# Designing a nanobody against a Lupinus cupin protein

The target is the (S)-ureidoglycine aminohydrolase cupin domain-containing protein from Lupinus.

Target sequence: MTISEINGVMIETQPPQSKLEMVGIKNWGVWESAPVKFTKTFTQAQVTAYIVEGKFNFTVEGNAETIELGVGDMANFPIDSIVTFDIIQPLKIRYLVEN

Starting nanobody, numbered sequentially along the chain: DVQLVESGGGLVQAGGSLRVSCAASGRTSSIYGMGWFRQAPGKEREFVAAIDLVNGDPYYADSVKGRFTISRDSAKNTVYLQMNSLKPEDTAVYYCAAGGSRYFFGGVPEEEYDYWGQGTQVTVSS

Co-folded model of the target and the binder:
Amino acid sequence: MTISEINGVMIETQPPQSKLEMVGIKNWGVWESAPVKFTKTFTQAQVTAYIVEGKFNFTVEGNAETIELGVGDMANFPIDSIVTFDIIQPLKIRYLVEN
Amino acid sequence: DVQLVESGGGLVQAGGSLRVSCAASGRTSSIYGMGWFRQAPGKEREFVAAIDLVNGDPYYADSVKGRFTISRDSAKNTVYLQMNSLKPEDTAVYYCAAGGSRYFFGGVPEEEYDYWGQGTQVTVSS
Repeated sequence: MTISEINGVMIETQPPQSKLEMVGIKNWGVWESAPVKFTKTFTQAQVTAYIVEGKFNFTVEGNAETIELGVGDMANFPIDSIVTFDIIQPLKIRYLVEN
Repeated sequence: DVQLVESGGGLVQAGGSLRVSCAASGRTSSIYGMGWFRQAPGKEREFVAAIDLVNGDPYYADSVKGRFTISRDSAKNTVYLQMNSLKPEDTAVYYCAAGGSRYFFGGVPEEEYDYWGQGTQVTVSS
């Protein structure tokens, strides 16, 4: 398990099942996408994503580092982040939106 | 039901600008996002841009980021796509789409949209 941060984006690789149960992962939304590259601005809500299937890279504006996440990884994208997502494999995530 | 009507397509020279709009009518309280897709001859329809109608968050395909701007009116029934620095490869039928989950991570996949317009042709000549 590894927790890190890039420009406020919090990354937790492979959180244990006990954490997933604690946060109520089964009640989170589901989102799926084919491979695609797009940029999203998070203006009014933060979003936490947990990867169920596939993988993507992301780059946070203001930082050159590209981060790859895959099955079992979790990330929180805070308000005011501008994130370019590059979905490499067909992706399925569970996600939570918090204001 | 929701109806979507695109307008503003046409012919423009490379390097030029064009603005397309999409007006939503009907049961518009059931839509949480609106966006634009495009389909060039012989290609699959692809995502261009979208806007979350609740919070105003925009989404852009990488190929149009920095050149296109999506916006909405204060009533949230009409969205606009301002297309600047147009290239011949932007030539396509542009489709307006509406729908999506109240809370969605990104309004990029076609599956997020329940309602579609008829499309408007944008042609960029060299």

All structures and binding effects described here are computed predictions, not laboratory measurements.

## Trial 1: Pro58Glu+Gly106Ser

Problem: The binder's Pro58, in CDR2, rests against target Thr41, and the backbone of Gly106, in CDR3, hydrogen-bonds to target Trp31. What do glutamate and serine do here?

Solution: Predicted affinity is about the same, so the starting design remains the template. Glu58 forms backbone hydrogen bonds with Thr41, and Ser106 touches target Trp31 and Phe38. Contacts lost by binder Asp57 and Tyr103 may offset these gains.

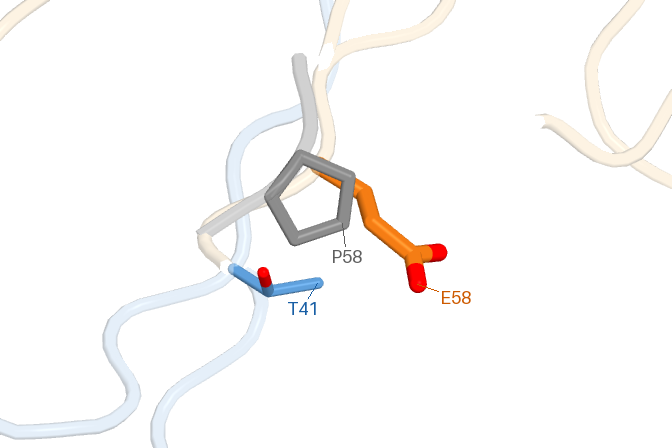
Pro58Glu beside target Thr41, with the old side chain gray, the new one orange and the target blue. Only one of the repeated predictions is pictured each time, with dashes for its possible hydrogen bonds; the description keeps to bonds found in a majority of the models.

## Trial 2: Tyr59His

Problem: Binder Tyr59, in CDR2, lies against target Phe38 and Lys40 and hydrogen-bonds to the lysine. How does histidine compare?

Solution: Computed binding goes down, and the substitution is dropped. The variant has no reliable pose, but a smaller, more polar ring may be a poorer partner for Phe38 and the hydrocarbon stem of Lys40.

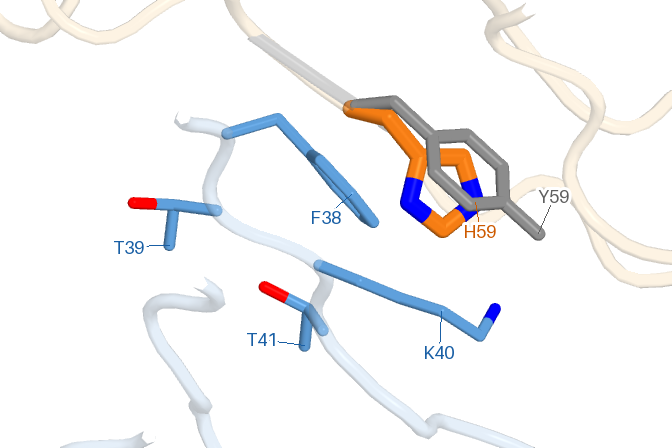
Tyr59His laid onto the template's pose, near target Phe38 and Lys40.

## Trial 3: Glu112Phe

Problem: Glu112, in the binder's CDR3, only grazes target Trp31. What happens when it becomes phenylalanine?

Solution: Predicted affinity decreases sharply, so Glu112 stays. The model cannot place the variant with confidence, and the faint original contact does not explain so large an effect.

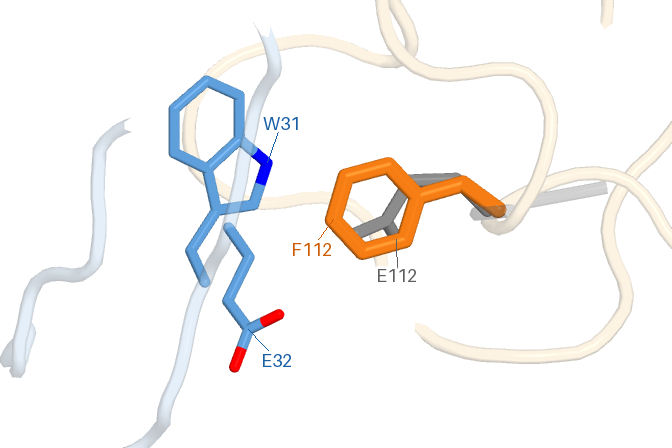
Glu112Phe beside target Trp31 and Glu32.

## Trial 4: Phe105Gln+Gly106Leu

Problem: In the binder's CDR3, Phe105 nestles among target Trp31, Val47, Ile93 and Tyr95, while the Gly106 backbone bonds to Trp31. What follows from glutamine and leucine?

Solution: The pair is predicted to weaken binding greatly and is discarded. No dependable pose emerges. Glutamine probably suits the hydrophobic patch poorly, and leucine may crowd the loop, but their effects cannot be separated.

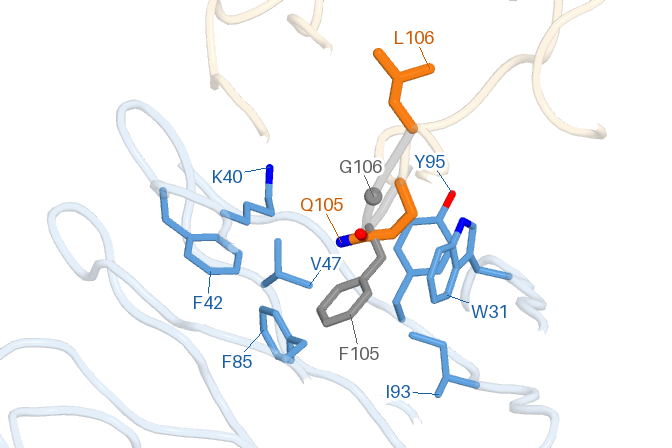
Phe105Gln+Gly106Leu among target Trp31, Val47, Ile93 and Tyr95.

## Trial 5: Val108Ile

Problem: Binder Val108, in CDR3, sits against target Val36 and Phe38. What difference does isoleucine's extra carbon make?

Solution: By the model, this variant is far less likely to bind, and valine is retained. Its placement is uncertain. Both residues are hydrophobic and beta-branched, so a lack of room is a plausible cause.

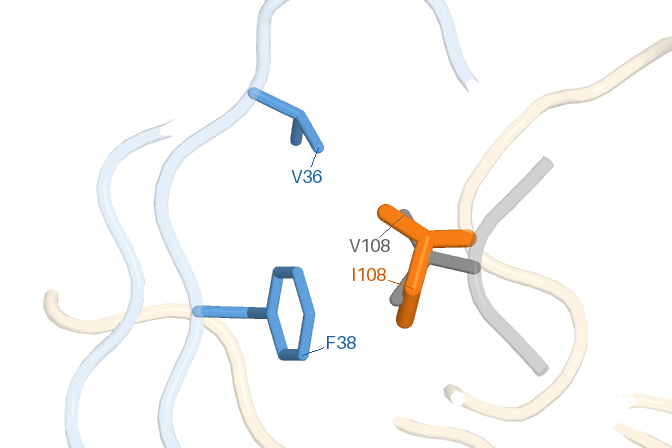
Val108Ile beside target Val36 and Phe38.

## Trial 6: Phe105Asn

Problem: Binder Phe105 contacts target Trp31, Val47, Ile93 and Tyr95. How does asparagine fare in its place?

Solution: Computed binding goes down steeply, leaving the template unchanged. There is no trustworthy pose, but a short polar amide presumably cannot cover these nonpolar side chains as a phenyl ring does.

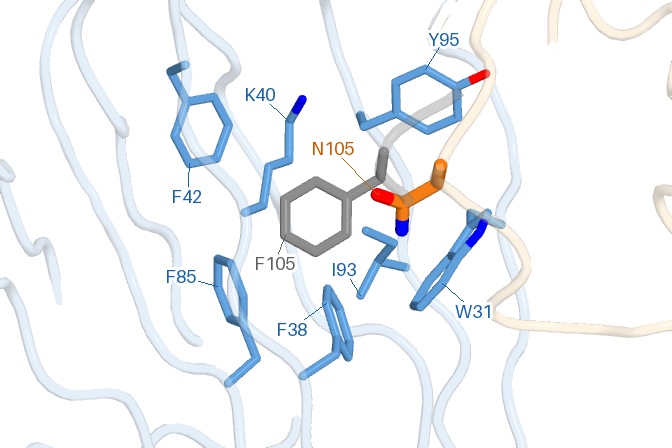
Phe105Asn laid onto the template's pose, near target Trp31, Ile93 and Tyr95.

## Trial 7: Pro58Val+Tyr59Ile

Problem: Binder Pro58 touches target Thr41, while Tyr59 meets target Phe38 and Lys40 and hydrogen-bonds to the latter. What do two branched aliphatic residues do here?

Solution: Predicted affinity increases greatly, and this design becomes the template. Val58 both touches Thr41 and pairs with its backbone. Ile59 keeps the Phe38 and Lys40 packing without the hydrogen bond, and binder Tyr103 and Gly106 lose their backbone bonds to the target.

Valine supplies the backbone NH that proline lacks, and beta-branched residues favor an extended chain, which may help CDR2 lie along the target strand. Glu58 also paired with Thr41 in trial 1 without a net gain, so pairing alone may not suffice. Neither substitution can be credited separately.

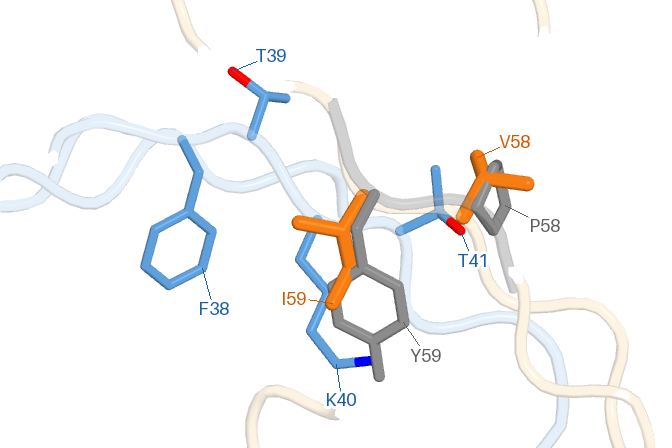
Pro58Val+Tyr59Ile along target Phe38, Thr39, Lys40 and Thr41.

## Trial 8: Asp57Tyr

Problem: Binder Asp57, in CDR2, forms a salt bridge with target Lys40, touches Thr41 and Phe42, and hydrogen-bonds to Thr43. What is the effect of tyrosine?

Solution: The modelled interface deteriorates severely, so aspartate stays. The variant cannot be positioned reliably. Tyrosine removes the charge that pairs with Lys40 and is probably too bulky to reproduce the bonds to Thr43.

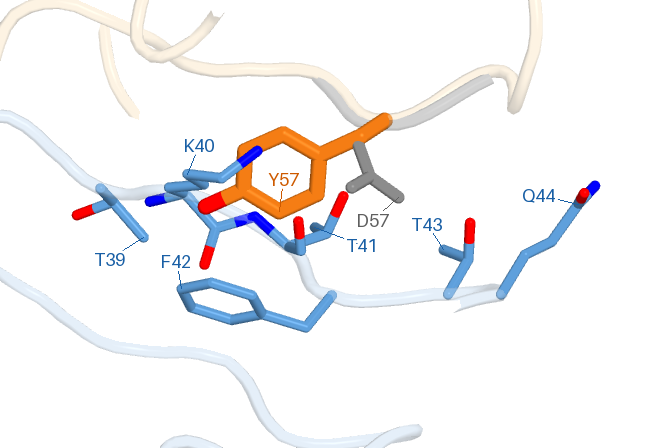
Asp57Tyr laid onto the template's pose, near target Lys40 and Thr43.

## Trial 9: Pro109Glu

Problem: Pro109, in the binder's CDR3, leans on target Trp31 and Ser33. How does glutamate change matters?

Solution: Computed binding goes up, and Glu109 joins the template. It stays against Ser33 and hydrogen-bonds to that residue and to the backbone of target Ala34. Binder Val108 also trades target Val36 for Trp31. The gain plausibly comes from engaging polar groups that proline's ring cannot bond to.

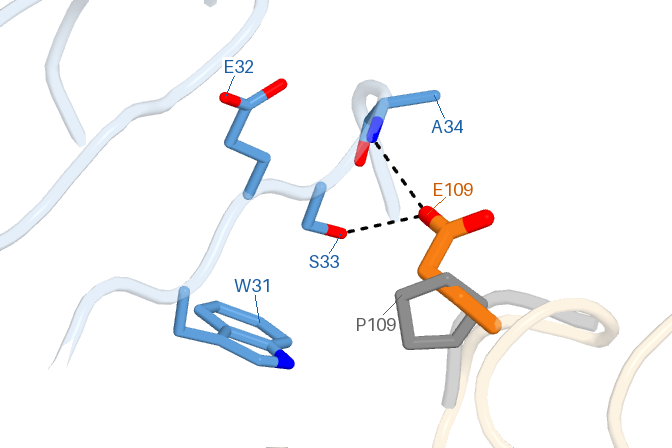
Pro109Glu beside target Trp31, Ser33 and Ala34.

## Trial 10: Phe105Gly

Problem: In the current template, binder Phe105 contacts target Trp31, Phe77, Phe85 and Ile93. What happens without its side chain?

Solution: Predicted affinity decreases sharply, and Phe105 is kept. Gly105 merely brushes target Trp31, Phe38 and Lys40. Binder Phe104 leaves target Val97 for Trp31, Phe77 and Phe85, but apparently cannot make up for the missing ring.

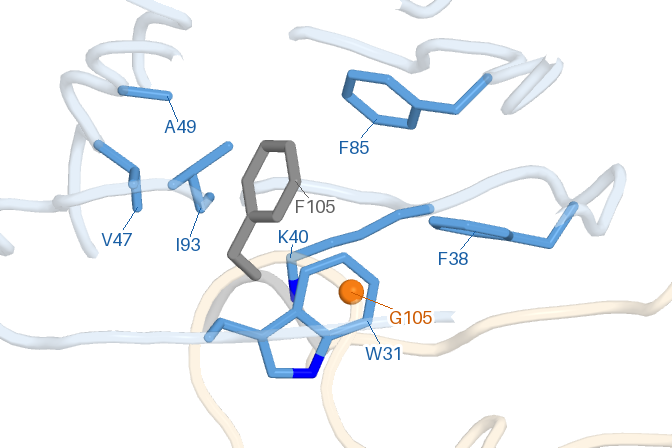
Phe105Gly among target Trp31, Phe38, Lys40, Phe85 and Ile93.

## Trial 11: Tyr103Val+Glu112Asp

Problem: In the binder's CDR3, Tyr103 now skims target Lys40, and Glu112 hydrogen-bonds to target Trp31. What comes of shortening both?

Solution: The model finds this design much less likely to bind, and it is set aside. Val103 makes no consistent target contact, while Asp112 keeps the bond to Trp31. These small changes do not explain the loss or show which substitution causes it.

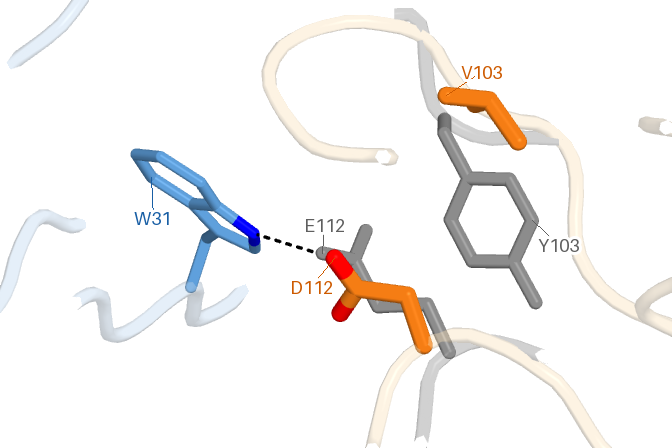
Tyr103Val+Glu112Asp with target Trp31.

## Trial 12: Asn55Leu

Problem: Binder Asn55, in CDR2, touches target Gln44 and bonds through its backbone to target Thr43. How does leucine perform?

Solution: The modelled interface improves greatly, making this the new template. Leu55 rests on target Ala45, and its backbone bonds to both Thr43 and Gln44. Binder Asp57 and Phe105 gain backbone bonds to target Thr43 and Lys40, respectively, and binder Tyr103 meets target Tyr95, while binder Phe104 loses contacts. Reaching Ala45 may help seat the loops for better backbone bonding.

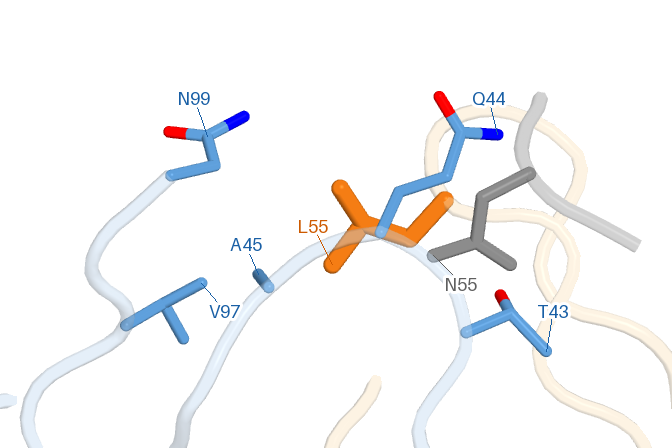
Asn55Leu beside target Thr43, Gln44 and Ala45.

## Trial 13: Leu55Gln+Val58Gln

Problem: Binder Leu55 and Val58 touch target Ala45 and Thr41, respectively, and both make backbone bonds. What if each becomes glutamine?

Solution: Computed binding is essentially unchanged, and so is the template. Gln55 still touches Ala45, losing the backbone bond to target Gln44 but gaining a hydrogen bond to target Asn99. Gln58 keeps the backbone pairing with Thr41. Neither position seems to require a hydrophobic side chain.

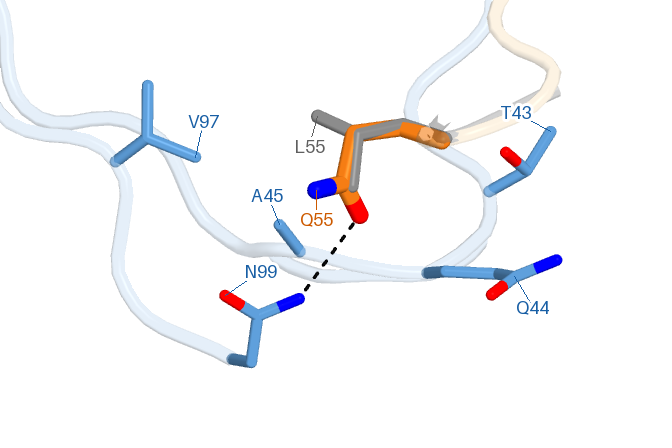
Leu55Gln beside target Thr43, Ala45 and Asn99.

## Trial 14: Asp57Met+Val58Gln

Problem: Binder Asp57 engages target Lys40 and Thr43, while Val58 pairs with target Thr41. What do methionine and glutamine bring?

Solution: Together they are predicted to weaken binding severely, and neither is adopted. The pose is unresolved. Since Gln58 is tolerated in trial 13, the likelier cause is Met57, which cannot form the salt bridge.

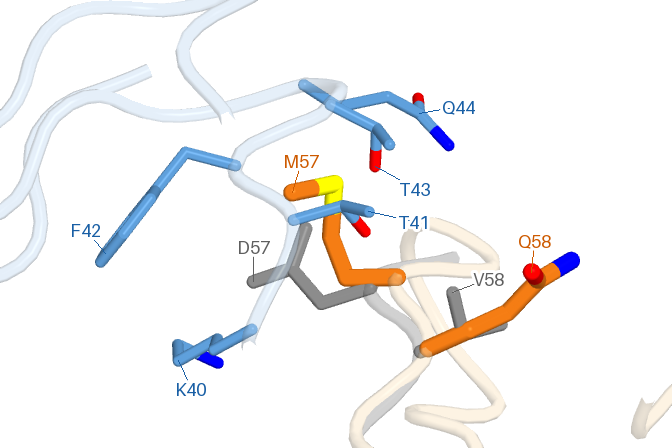
Asp57Met+Val58Gln laid onto the template's pose, near target Lys40, Thr41 and Thr43.

## Trial 15: Asp57Tyr+Glu109Gly

Problem: Binder Asp57 bonds to target Lys40 and Thr43, and Glu109 to target Ser33 and Ala34. What results from replacing both acids?

Solution: Predicted affinity decreases steeply, so the template stands. The model settles on no clear arrangement. Asp57Tyr alone has a large effect in trial 8 and could account for this one, leaving the role of Gly109 unknown.

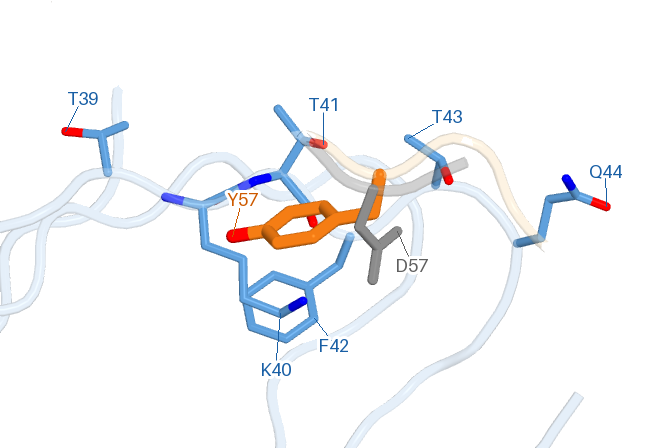
Asp57Tyr laid onto the template's pose, along target Thr39 through Gln44.

## Trial 16: Tyr103Lys

Problem: Binder Tyr103 now lies against target Tyr95. How does a flexible, positively charged lysine compare?

Solution: The variant is about as likely to bind, by the model, and the template keeps tyrosine. Lys103 makes only glancing contact with target Trp31 and Tyr95, suggesting that aromatic packing here contributes little.

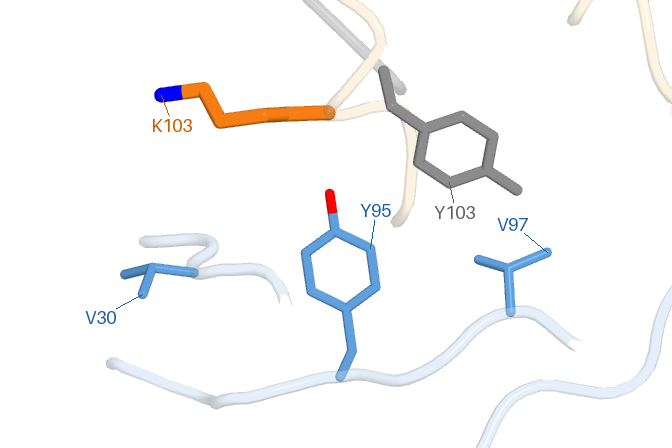
Tyr103Lys near target Val30, Tyr95 and Val97.

## Trial 17: Asp57Asn

Problem: Binder Asp57 pairs its charge with target Lys40 and hydrogen-bonds to target Thr43. What does the similarly sized asparagine do?

Solution: Computed binding goes down sharply, and the substitution is rejected. No reliable pose is available. Asparagine preserves the shape but lacks the charge, which points to the carboxylate itself as the important feature.

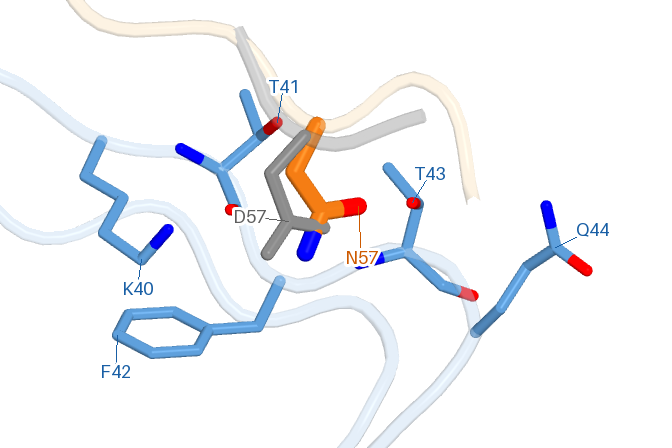
Asp57Asn laid onto the template's pose, near target Lys40 and Thr43.

## Trial 18: Asp57Asn+Gly106Lys

Problem: Binder Asp57 bonds to target Lys40 and Thr43, whereas Gly106 scarcely reaches target Trp31. How do asparagine and lysine behave together?

Solution: The modelled interface deteriorates greatly, and the template is retained. The binder's placement is again uncertain. Losing the Asp57 charge is probably sufficient, and Lys106 offers no evident rescue.

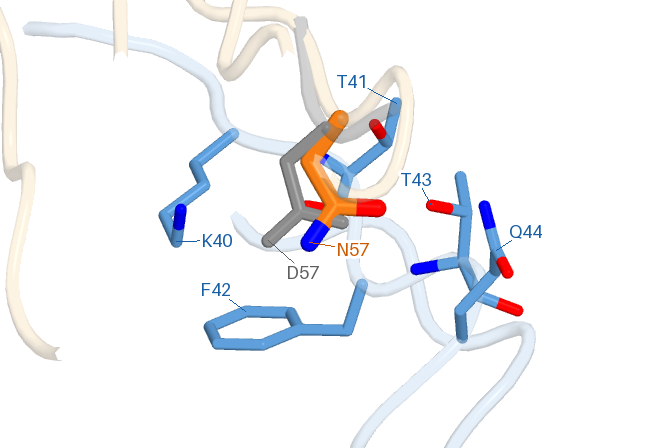
Asp57Asn laid onto the template's pose, along target Lys40 through Gln44.

## Asn55Leu+Pro58Val+Tyr59Ile+Pro109Glu

The best design overall carries the substitutions from trials 7, 9 and 12, and its predicted affinity is far higher than the starting nanobody's.

Final sequence: DVQLVESGGGLVQAGGSLRVSCAASGRTSSIYGMGWFRQAPGKEREFVAAIDLVLGDVIYADSVKGRFTISRDSAKNTVYLQMNSLKPEDTAVYYCAAGGSRYFFGGVEEEEYDYWGQGTQVTVSS

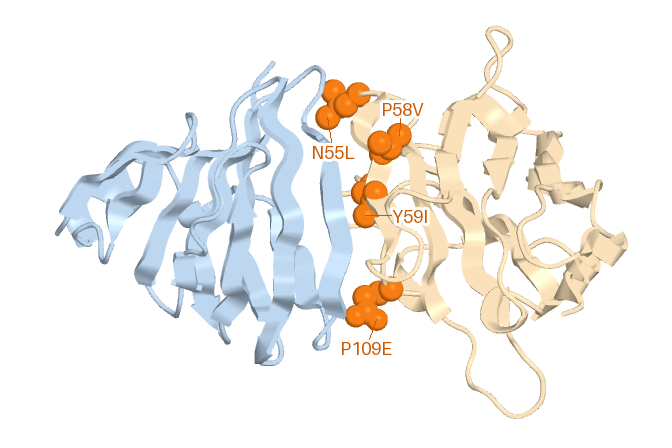
The final complex, with the target pale blue, the binder pale orange and the side chains that differ from the start as orange spheres.

## What this target wants from a binder

The predictions favor a binder that runs along the target strand from Lys37 to Thr41. Binder Val58 and the unvaried framework residues Tyr60 and Asp62 pair with its backbone, and Asp62 adds a salt bridge to Lys37. Valine and isoleucine together suit binder positions 58 and 59. Position 57 calls for aspartate facing target Lys40 and Thr43, and position 55 for a side chain that reaches target Ala45, such as leucine or glutamine.

In CDR3, the model favors Phe105 in the hydrophobic patch around target Trp31 and Ile93, a compact Val108 against target Phe38, and Glu109 bonding to target Ser33 and Ala34. Binder Glu112 is best retained, while position 103 tolerates lysine.

For predicted affinity, the changes to avoid in the binder are neutralizing Asp57, making position 105 small or polar, enlarging Val108, and placing histidine at 59 or phenylalanine at 112.